# Mutating a minibinder against a bacterial glyoxalase-family protein

The target was a bacterial protein containing a glyoxalase/fosfomycin resistance/dioxygenase domain. Its binding site combined several β-strands with neighbouring loops and presented a number of aromatic side chains. All structures and binding outcomes described here were computed, and none was measured.

Target sequence: MPNERTYPILPCGNLDESISFYESLGFKRTYRQLRPNPYAVVALEDIQIHLFSFEGFNPADSYGSVIIVVPDPQDLYNAFAAGLRETYGKLPIAGIPRILRPRKKFGTVSGFSIVDPGGNWLRISKLGDTEQEDSAEKAEGLAQVIYVAARLGDAHGNELLALKTLENGLTRYTDAMDIDLAKAYLYRAELAVRTNNLELAQSSLAAALSLTFTEEEKAAILDELAHVTSLVNQK

Starting binder, 81 residues: GRRRARVIRATLRMRARIGDREVPAVREGEVEPGAELDEDDLARIYLASARVNAAMRGLKVDFIPEHPPEVEETEVEVEEE

The two are predicted to dock like this:
């Protein structure tokens, strides 16, 4: 049986800051050196990541990105989020570092993302997941706007463009179904927290809570509502 | 408070070849006690760290280990709160 392994080597600006971040996620540091150059290894189960720092490195300039394929992204997210809340007192969802919640794609959890202190993206994907979509199954109206905004904000890290996209959609699709309005308001609240706009975060959450849903619709958004409520309240 | 913690230090001696020239290179680091890193793992880690450093400096260097990593366990005092 093949036994090939791949160990990504990722940059950081401060080695011990990055080690501490990965330890908050539950990684163990297995190796650390400072001379002649800072270098460390952190591991969690079968995941092994090497870290190096270099004078003058700016995390905002990192192109570091890895895909980590796991059986259960939700379980991994829950463990990571719990560790970050314990270490930092709240969940970091904006700037560097941050963690972005799992989002459902056509009813299936596809994964989540972390940006570590070096500005590197860890993209957690579910085993067997694909990004291919049939063009005949495209969402319409506000639902499509939400999808596009989420790709801009979550996958590309552009919260301001995501907000603008979402605001334009909310203005255009005033007759959208209440469930789509709720999802748009909840995502706007999340983006508002990320961009330090507490007033918009609170008004958006209130707007989502003012809507009424069927029991099936309530079940579909229950986790998102709970998550966004927690984010708004931790501000 | 103070407590004693085990520290495992590993050293790898290499030759760094740059064109026709060779110079000695040494790497030393701390291994977490209980980490399952054998000599091959340690050699890979040290070679990776050396190669990354050379690459970031724009240097083409061939690193040649002279001996297996030397490992030494010791105890140090650490501050606890």
């Amino acid at each position: 049986m093949p036994n090939e392994r791949t160990y990504p080597i990722l940059p950081c600006g401060n080695l011990d800051e990055s080690i501490s971040f990965y330890e908050s996620l539950g990684f163990k540091r297995t190796y650390r050196q400072l001379r002649p150059n800072p270098y460390a290894v952190v591991a969690l189960e079968d995941i092994q990541i090497h870290l190096f720092s270099f004078e003058g490195f700016n995390p905002a300039d990192s192109y570091g990105s890895v895909i980590i394929v796991v059986p259960d992204p939700q379980d991994l997210y829950n463990a990571f989020a719990a560790g970050l809340r314990e270490t930092y007192g709240k969940l970091p969802i904006a700037g560097i570092p941050r963690i972005l919640r799992p989002r459902k794609k056509f009813g299936t959890v596809s994964g989540f993302s972390i940006v570590d202190p070096g500005g590197n993206w860890l993209r957690i994907s579910k085993l067997g997941d694909t990004e291919q979509e049939d063009s005949a199954e495209k969402a319409e109206g506000l639902a499509q706007v939400i999808y596009v905004a989420a790709r801009l904000g979550d996958a590309h890290g552009n919260e301001l463009l995501a907000l603008k996209t979402l605001e334009n959609g909310l203005t255009r699709y005033t007759d959208a179904m209440d469930i789509d309005l709720a999802k748009a308001y909840l995502y706007r609240a999340e983006l508002a927290v990320r961009t330090n706009n507490l007033e918009l975060a609170q008004s958006s959450l209130a707007a989502a809570l003012s809507l009424t849903f069927t029991e099936e619709e309530k079940a579909a958004i229950l986790d998102e509502l709970a998550h966004v409520t927690s984010l708004v309240n931790q501000k | 408070g103070r407590r004693r913690a085990r520290v495992i230090r590993a050293t790898l001696r290499m030759r760094a070849r740059i064109g026709d020239r060779e110079v000695p290179a040494v790497r030393e680091g701390e291994v977490e006690p209980g980490a399952e890193l054998d000599e091959d793992d340690l050699a890979r880690i040290y070679l990776a760290s050396a190669r990354v450093n050379a690459a970031m400096r724009g240097l083409k260097v061939d690193f040649i280990p002279e001996h297996p990593p030397e490992v030494e366990e010791t105890e140090v005092e650490v501050e606890e709160e």

The binder met this site with its second strand, the following loop and its first helix. Each mutant was made from the best design so far, called the baseline, and compared with it.

## The binder's strand, loop and helix

The first mutant combined L37H and S49T. Loop residue L37 had rested against target T30, while helix residue S49 had touched target Y39 and made a hydrogen bond to target N37 involving the backbone. After these mutations, the binder was predicted to bind more loosely. No reliable complex emerged. Histidine is more polar than leucine and threonine is bulkier than serine, so either could have disturbed the fit.

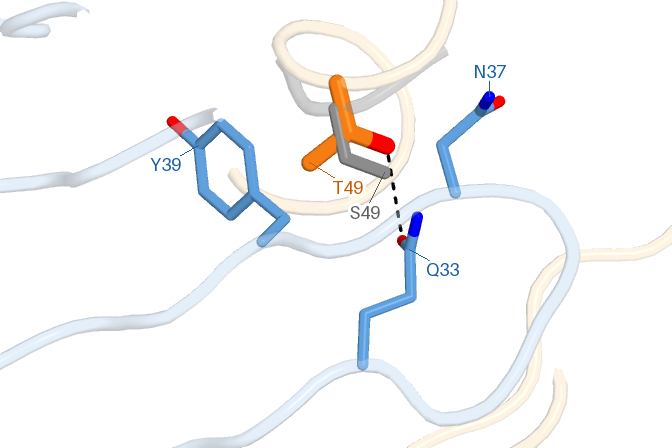
S49T near target Q33, N37 and Y39, with the old side chain in gray, the new one in orange and target residues in blue. These views use one predicted model apiece and draw its polar contacts as dashes; a bond that most other predictions lack is treated as absent in the text.

R27L and I45A came next. Strand residue R27 had lain against target P36, and helix residue I45 against target Y31, Y39 and V41. The predicted outlook for binding was negative, and the binder's placement became uncertain. Alanine probably could not fill the hydrophobic space that isoleucine had occupied, although R27L may also have contributed.

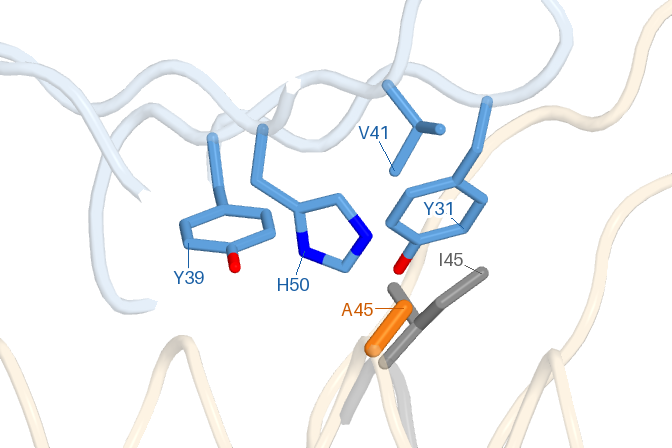
I45A beside target Y31, Y39, V41 and H50.

E30R and E32P altered the strand and loop together. Binder E30 and E32 had formed backbone hydrogen bonds with target R32 and T30, respectively, and E32 also had a salt bridge to target R29. The prediction pointed to a large loss of affinity, with no dependable binding geometry. Proline lacks the amide hydrogen used in strand pairing, and the mutations removed two negative charges near target arginines, both plausible costs.

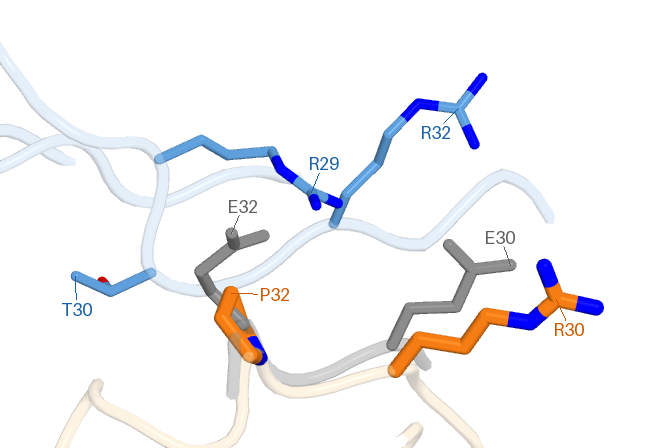
E30R and E32P with target R29, T30 and R32.

R27T and G29E changed the strand's contact with target P36 and a glycine that only grazed target Y31, R32 and Q33. This mutant was modelled as a weaker binder than the baseline and could not be placed with confidence. Glutamate may have crowded the strand, or threonine may have been too short to replace arginine.

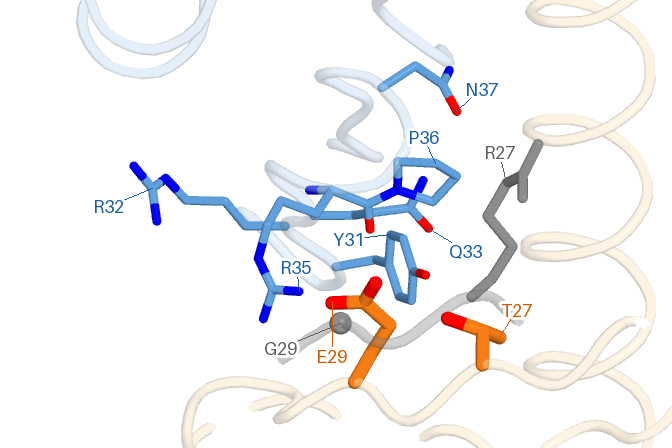
R27T and G29E near target Y31, R32, Q33, R35, P36 and N37.

E30N was paired with A48L. E30 had bonded to the backbone of target R32, while helix residue A48 had lightly brushed target I9, Y39 and H50. Against the target, the mutant was predicted to perform far worse than the baseline, and its pose was unresolved. Asparagine can make the same backbone bonds, so the lost charge or crowding by leucine seemed likelier causes.

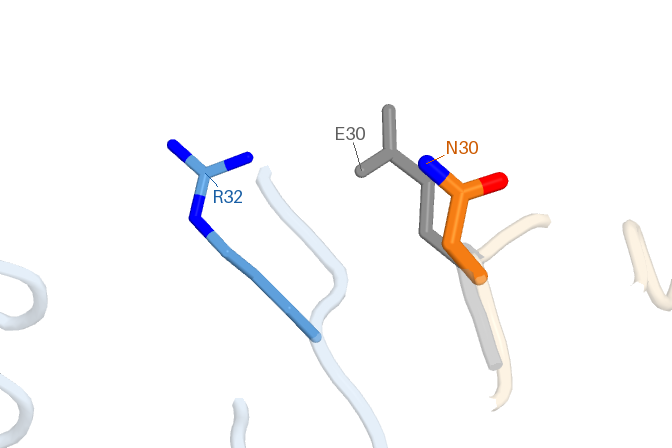
E30N beside target R32.

## Around target N37 and Y39

R27W and S49G replaced the arginine on target P36 and the serine beside target N37 and Y39. After this exchange, looser binding was expected, and no convincing complex formed. The rigid tryptophan may have fitted poorly, while glycine removed a hydroxyl and tends to destabilize helices.

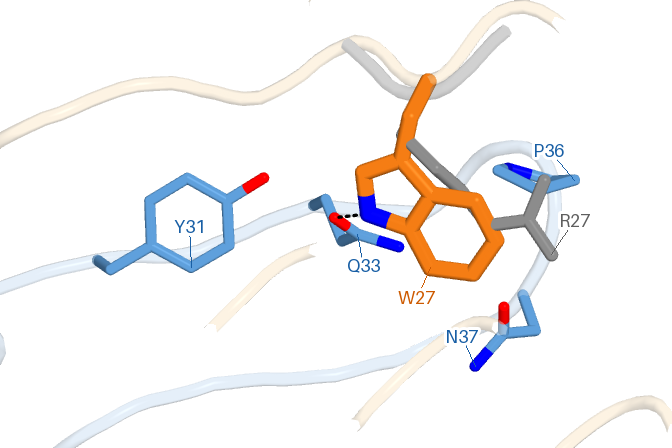
R27W among target Y31, Q33, P36 and N37.

S49V changed that serine alone, again at target N37 and Y39. The computed outlook was strongly negative, with no trustworthy pose. Valine is branched and has no hydroxyl. Together with the threonine and glycine mutants, this suggested that the position needed both serine's small size and its polarity.

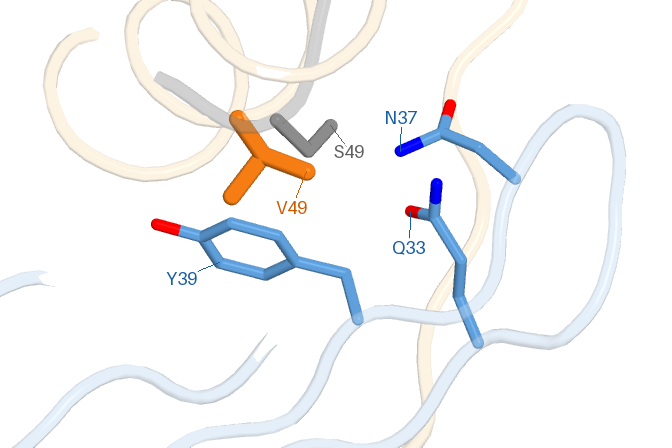
S49V, laid onto the baseline's pose, with target Q33, N37 and Y39.

## The margins of the site

E28W and L37K replaced a strand glutamate that skimmed target Y31, Q33 and R35, and the leucine on target T30. A large affinity loss was predicted, and the binder found no well-defined position. Both histidine and lysine at binder position 37 had now accompanied losses, consistent with a hydrophobic preference, though neither was tested alone.

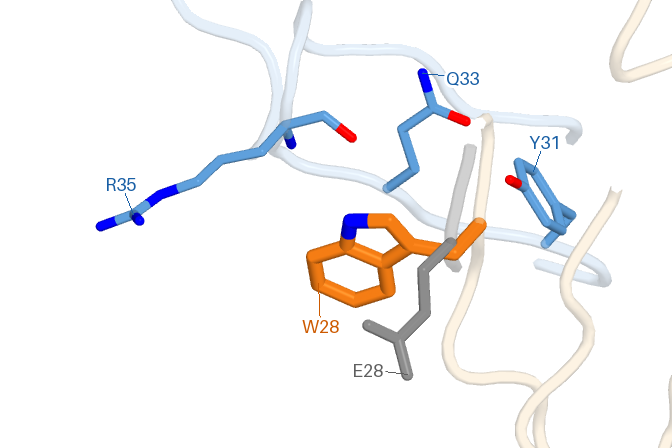
E28W, laid onto the baseline's pose, near target Y31, Q33 and R35.

V52Y enlarged a helix residue nestled against target I9 and F52. The mutant was computed to be a weaker binder, without a reliable pose. The tyrosine ring probably needed more room than this hydrophobic patch offered.

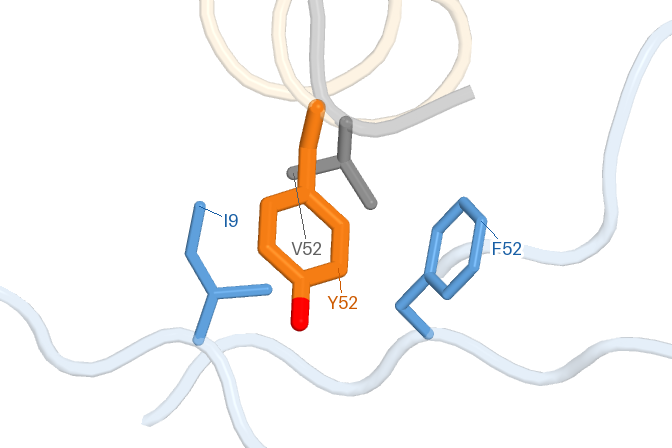
V52Y against target I9 and F52.

E28D shortened the glutamate lying loosely beside target Y31, Q33 and R35. This mutant was predicted to perform on par with the baseline. Aspartate kept the charge and the same faint contacts, so side-chain length apparently mattered little. The starting design remained the baseline.

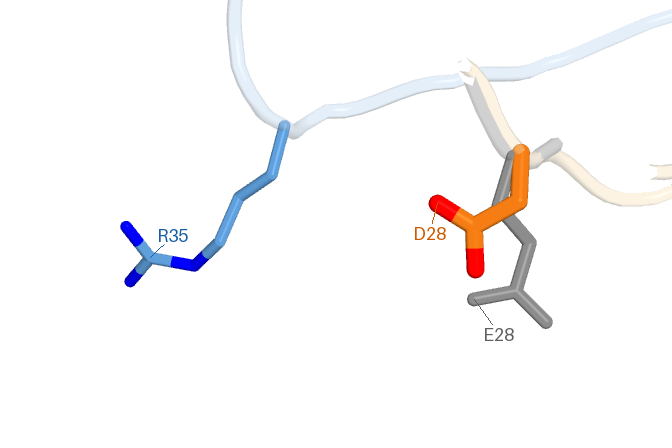
E28D beside target R35.

D38T and N53D were introduced together. Loop residue D38 had no persistent target contact, and helix residue N53 leaned on target N37. After these mutations, the binder was predicted to bind more tightly, and it became the baseline. T38 stayed clear of the target and D53 still touched N37. Elsewhere, binder E28 gained a backbone hydrogen bond with target L34, E30 packed against L34, and Y46 hydrogen-bonded to target Y31. The interface may have settled more closely, but neither mutation could be credited separately.

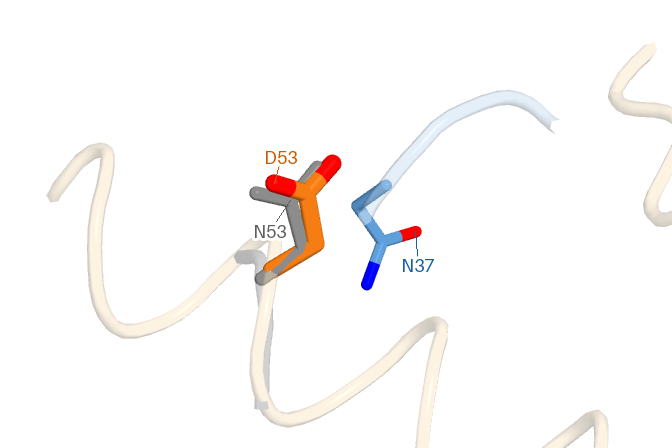
N53D next to target N37.

A43L and M56Q both lay in the helix, where A43 made no lasting target contact and M56 covered target F52 and F54. The predicted binding outlook was positive, and both mutations were carried forward. L43 remained off the interface, and Q56 lay against the same two rings. These contacts did not explain the gain.

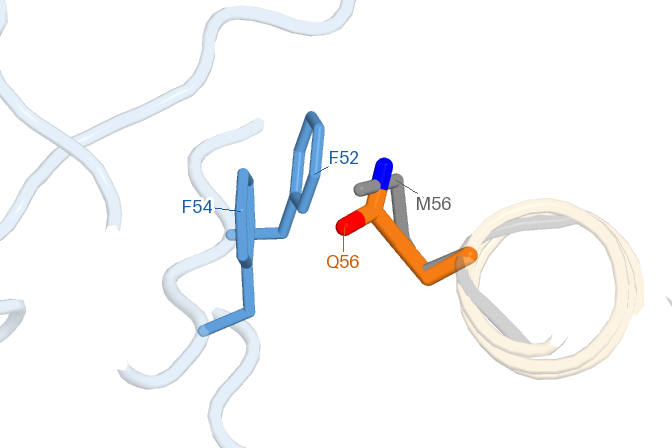
M56Q against target F52 and F54.

## Around target Y31

V26S and G29D changed two strand residues with only glancing contacts, V26 to target R35 and P36, and G29 to target residues Y31 through L34. The prediction signalled a large drop in affinity. S26 lost steady contact, D29 pressed on target Q33, and binder V52 gained contact with target Y39. Binder E28 lost its backbone bonds to target L34 and R35, along with a salt bridge to R35 present in the baseline. As with G29E, a side chain at position 29 may have displaced the strand, though neither mutation was isolated.

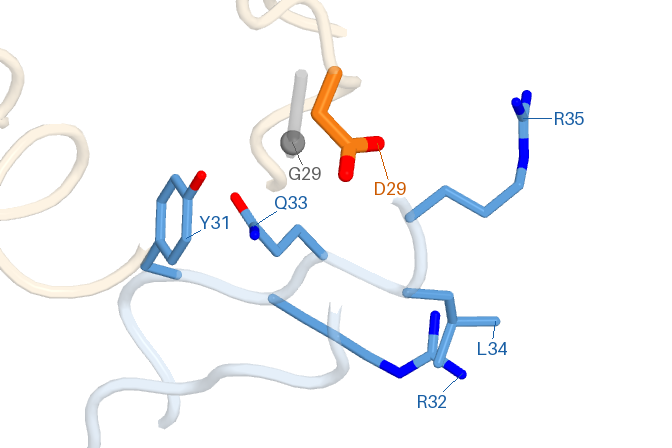
G29D alongside target Y31, R32, Q33, L34 and R35.

Y46L replaced a helix tyrosine that both packed against and hydrogen-bonded to target Y31. The mutant was modelled as a stronger binder and became the baseline. Leucine kept the packing without the hydrogen bond, and binder V52 gained contact with target Y39. A smaller hydrophobic side chain may have let the helix seat better.

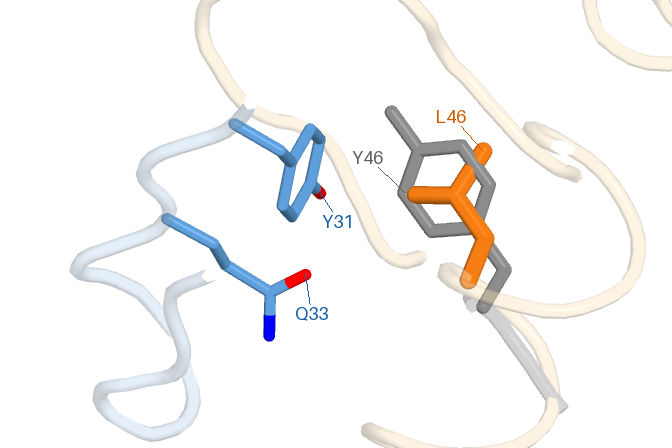
Y46L near target Y31 and Q33.

I45R and L46I altered the helix residues that shared target Y31, with I45 also touching target Y39 and V41. The mutant was expected to perform far worse than the baseline. R45 hydrogen-bonded to target T30 and kept Y31 and V41 but lost Y39, while I46 still touched Y31. Binder E30 gained salt bridges to target R29 and R32, and L42 reached Y31. These additions apparently could not offset a charge in the hydrophobic patch, or perhaps isoleucine's poorer fit at position 46.

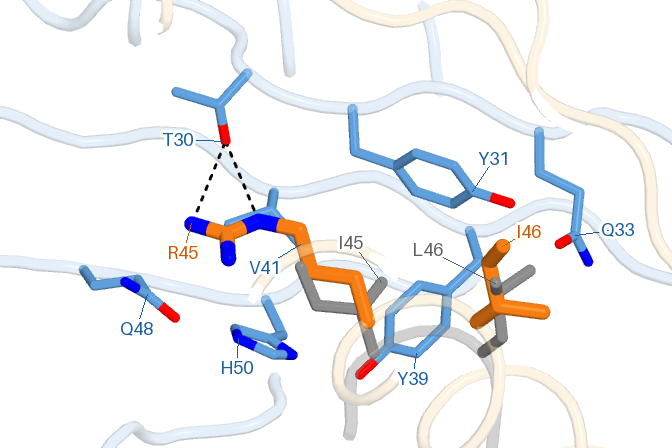
I45R and L46I with target T30, Y31, Q33, Y39, V41, Q48 and H50.

L46Q and S49I replaced the leucine on target Y31 and the serine that now hydrogen-bonded to target Q33 as well as N37 and touched Y39. After these mutations, much looser binding was predicted. Q46 traded packing for hydrogen bonds to target Y31 and Q33, while I49 touched N37 and Y39 but lost both hydrogen bonds. Binder R27 left target Q33 and P36, and E30 switched its backbone pairing from target R32 to L34 and R35. The strand had apparently slipped, perhaps because position 49 again lacked its small polar residue.

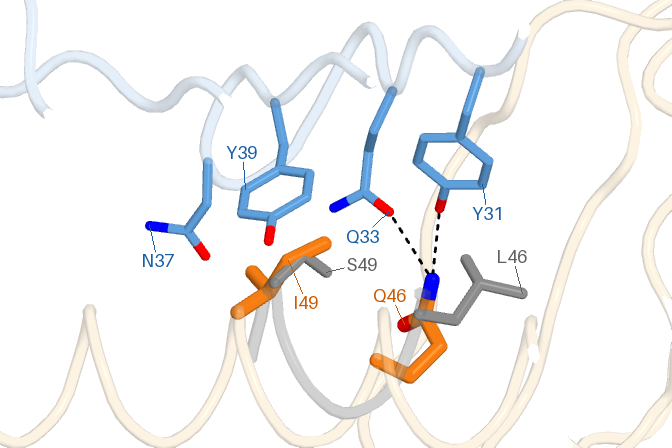
L46Q and S49I among target Y31, Q33, N37 and Y39.

## What the target favored

The best design carried D38T, A43L, Y46L, N53D and M56Q. It was predicted to bind far better than the starting design, with a confidently modelled interface.

Final sequence: GRRRARVIRATLRMRARIGDREVPAVREGEVEPGAELTEDDLLRILLASARVDAAQRGLKVDFIPEHPPEVEETEVEVEEE

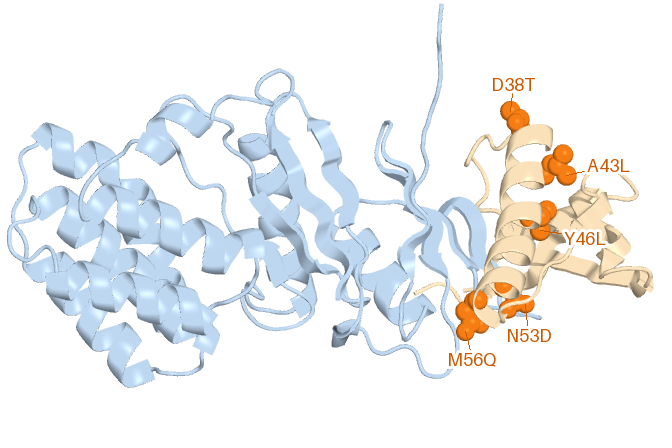
The final complex, with the target in pale blue, the binder in pale orange and side chains that differ from the start as orange spheres.

The predictions favored a binder strand and loop that paired with the target backbone through G29, E30 and E32, with E32 also neutralizing target R29. The long R27 side chain reached target Q33, P36 and N37, while A35 and L37 covered target T30. Most evidence for these preferences came from double mutants and was therefore tentative.

On the helix, the predictions favored aliphatic I45, L46 and V52 against the patch formed by target Y31, Y39, V41 and F52. Small, polar S49 suited the space beside target Q33 and N37, D53 sat against N37, and Q56 was accommodated on F52 and F54. The clearest choices to avoid were valine at binder position 49 and tyrosine at 52. Acidic residues at 29, proline at 32, and alanine or arginine at 45 also accompanied predicted losses, and extra polar contacts did not rescue mutants that disturbed the packing or strand pairing.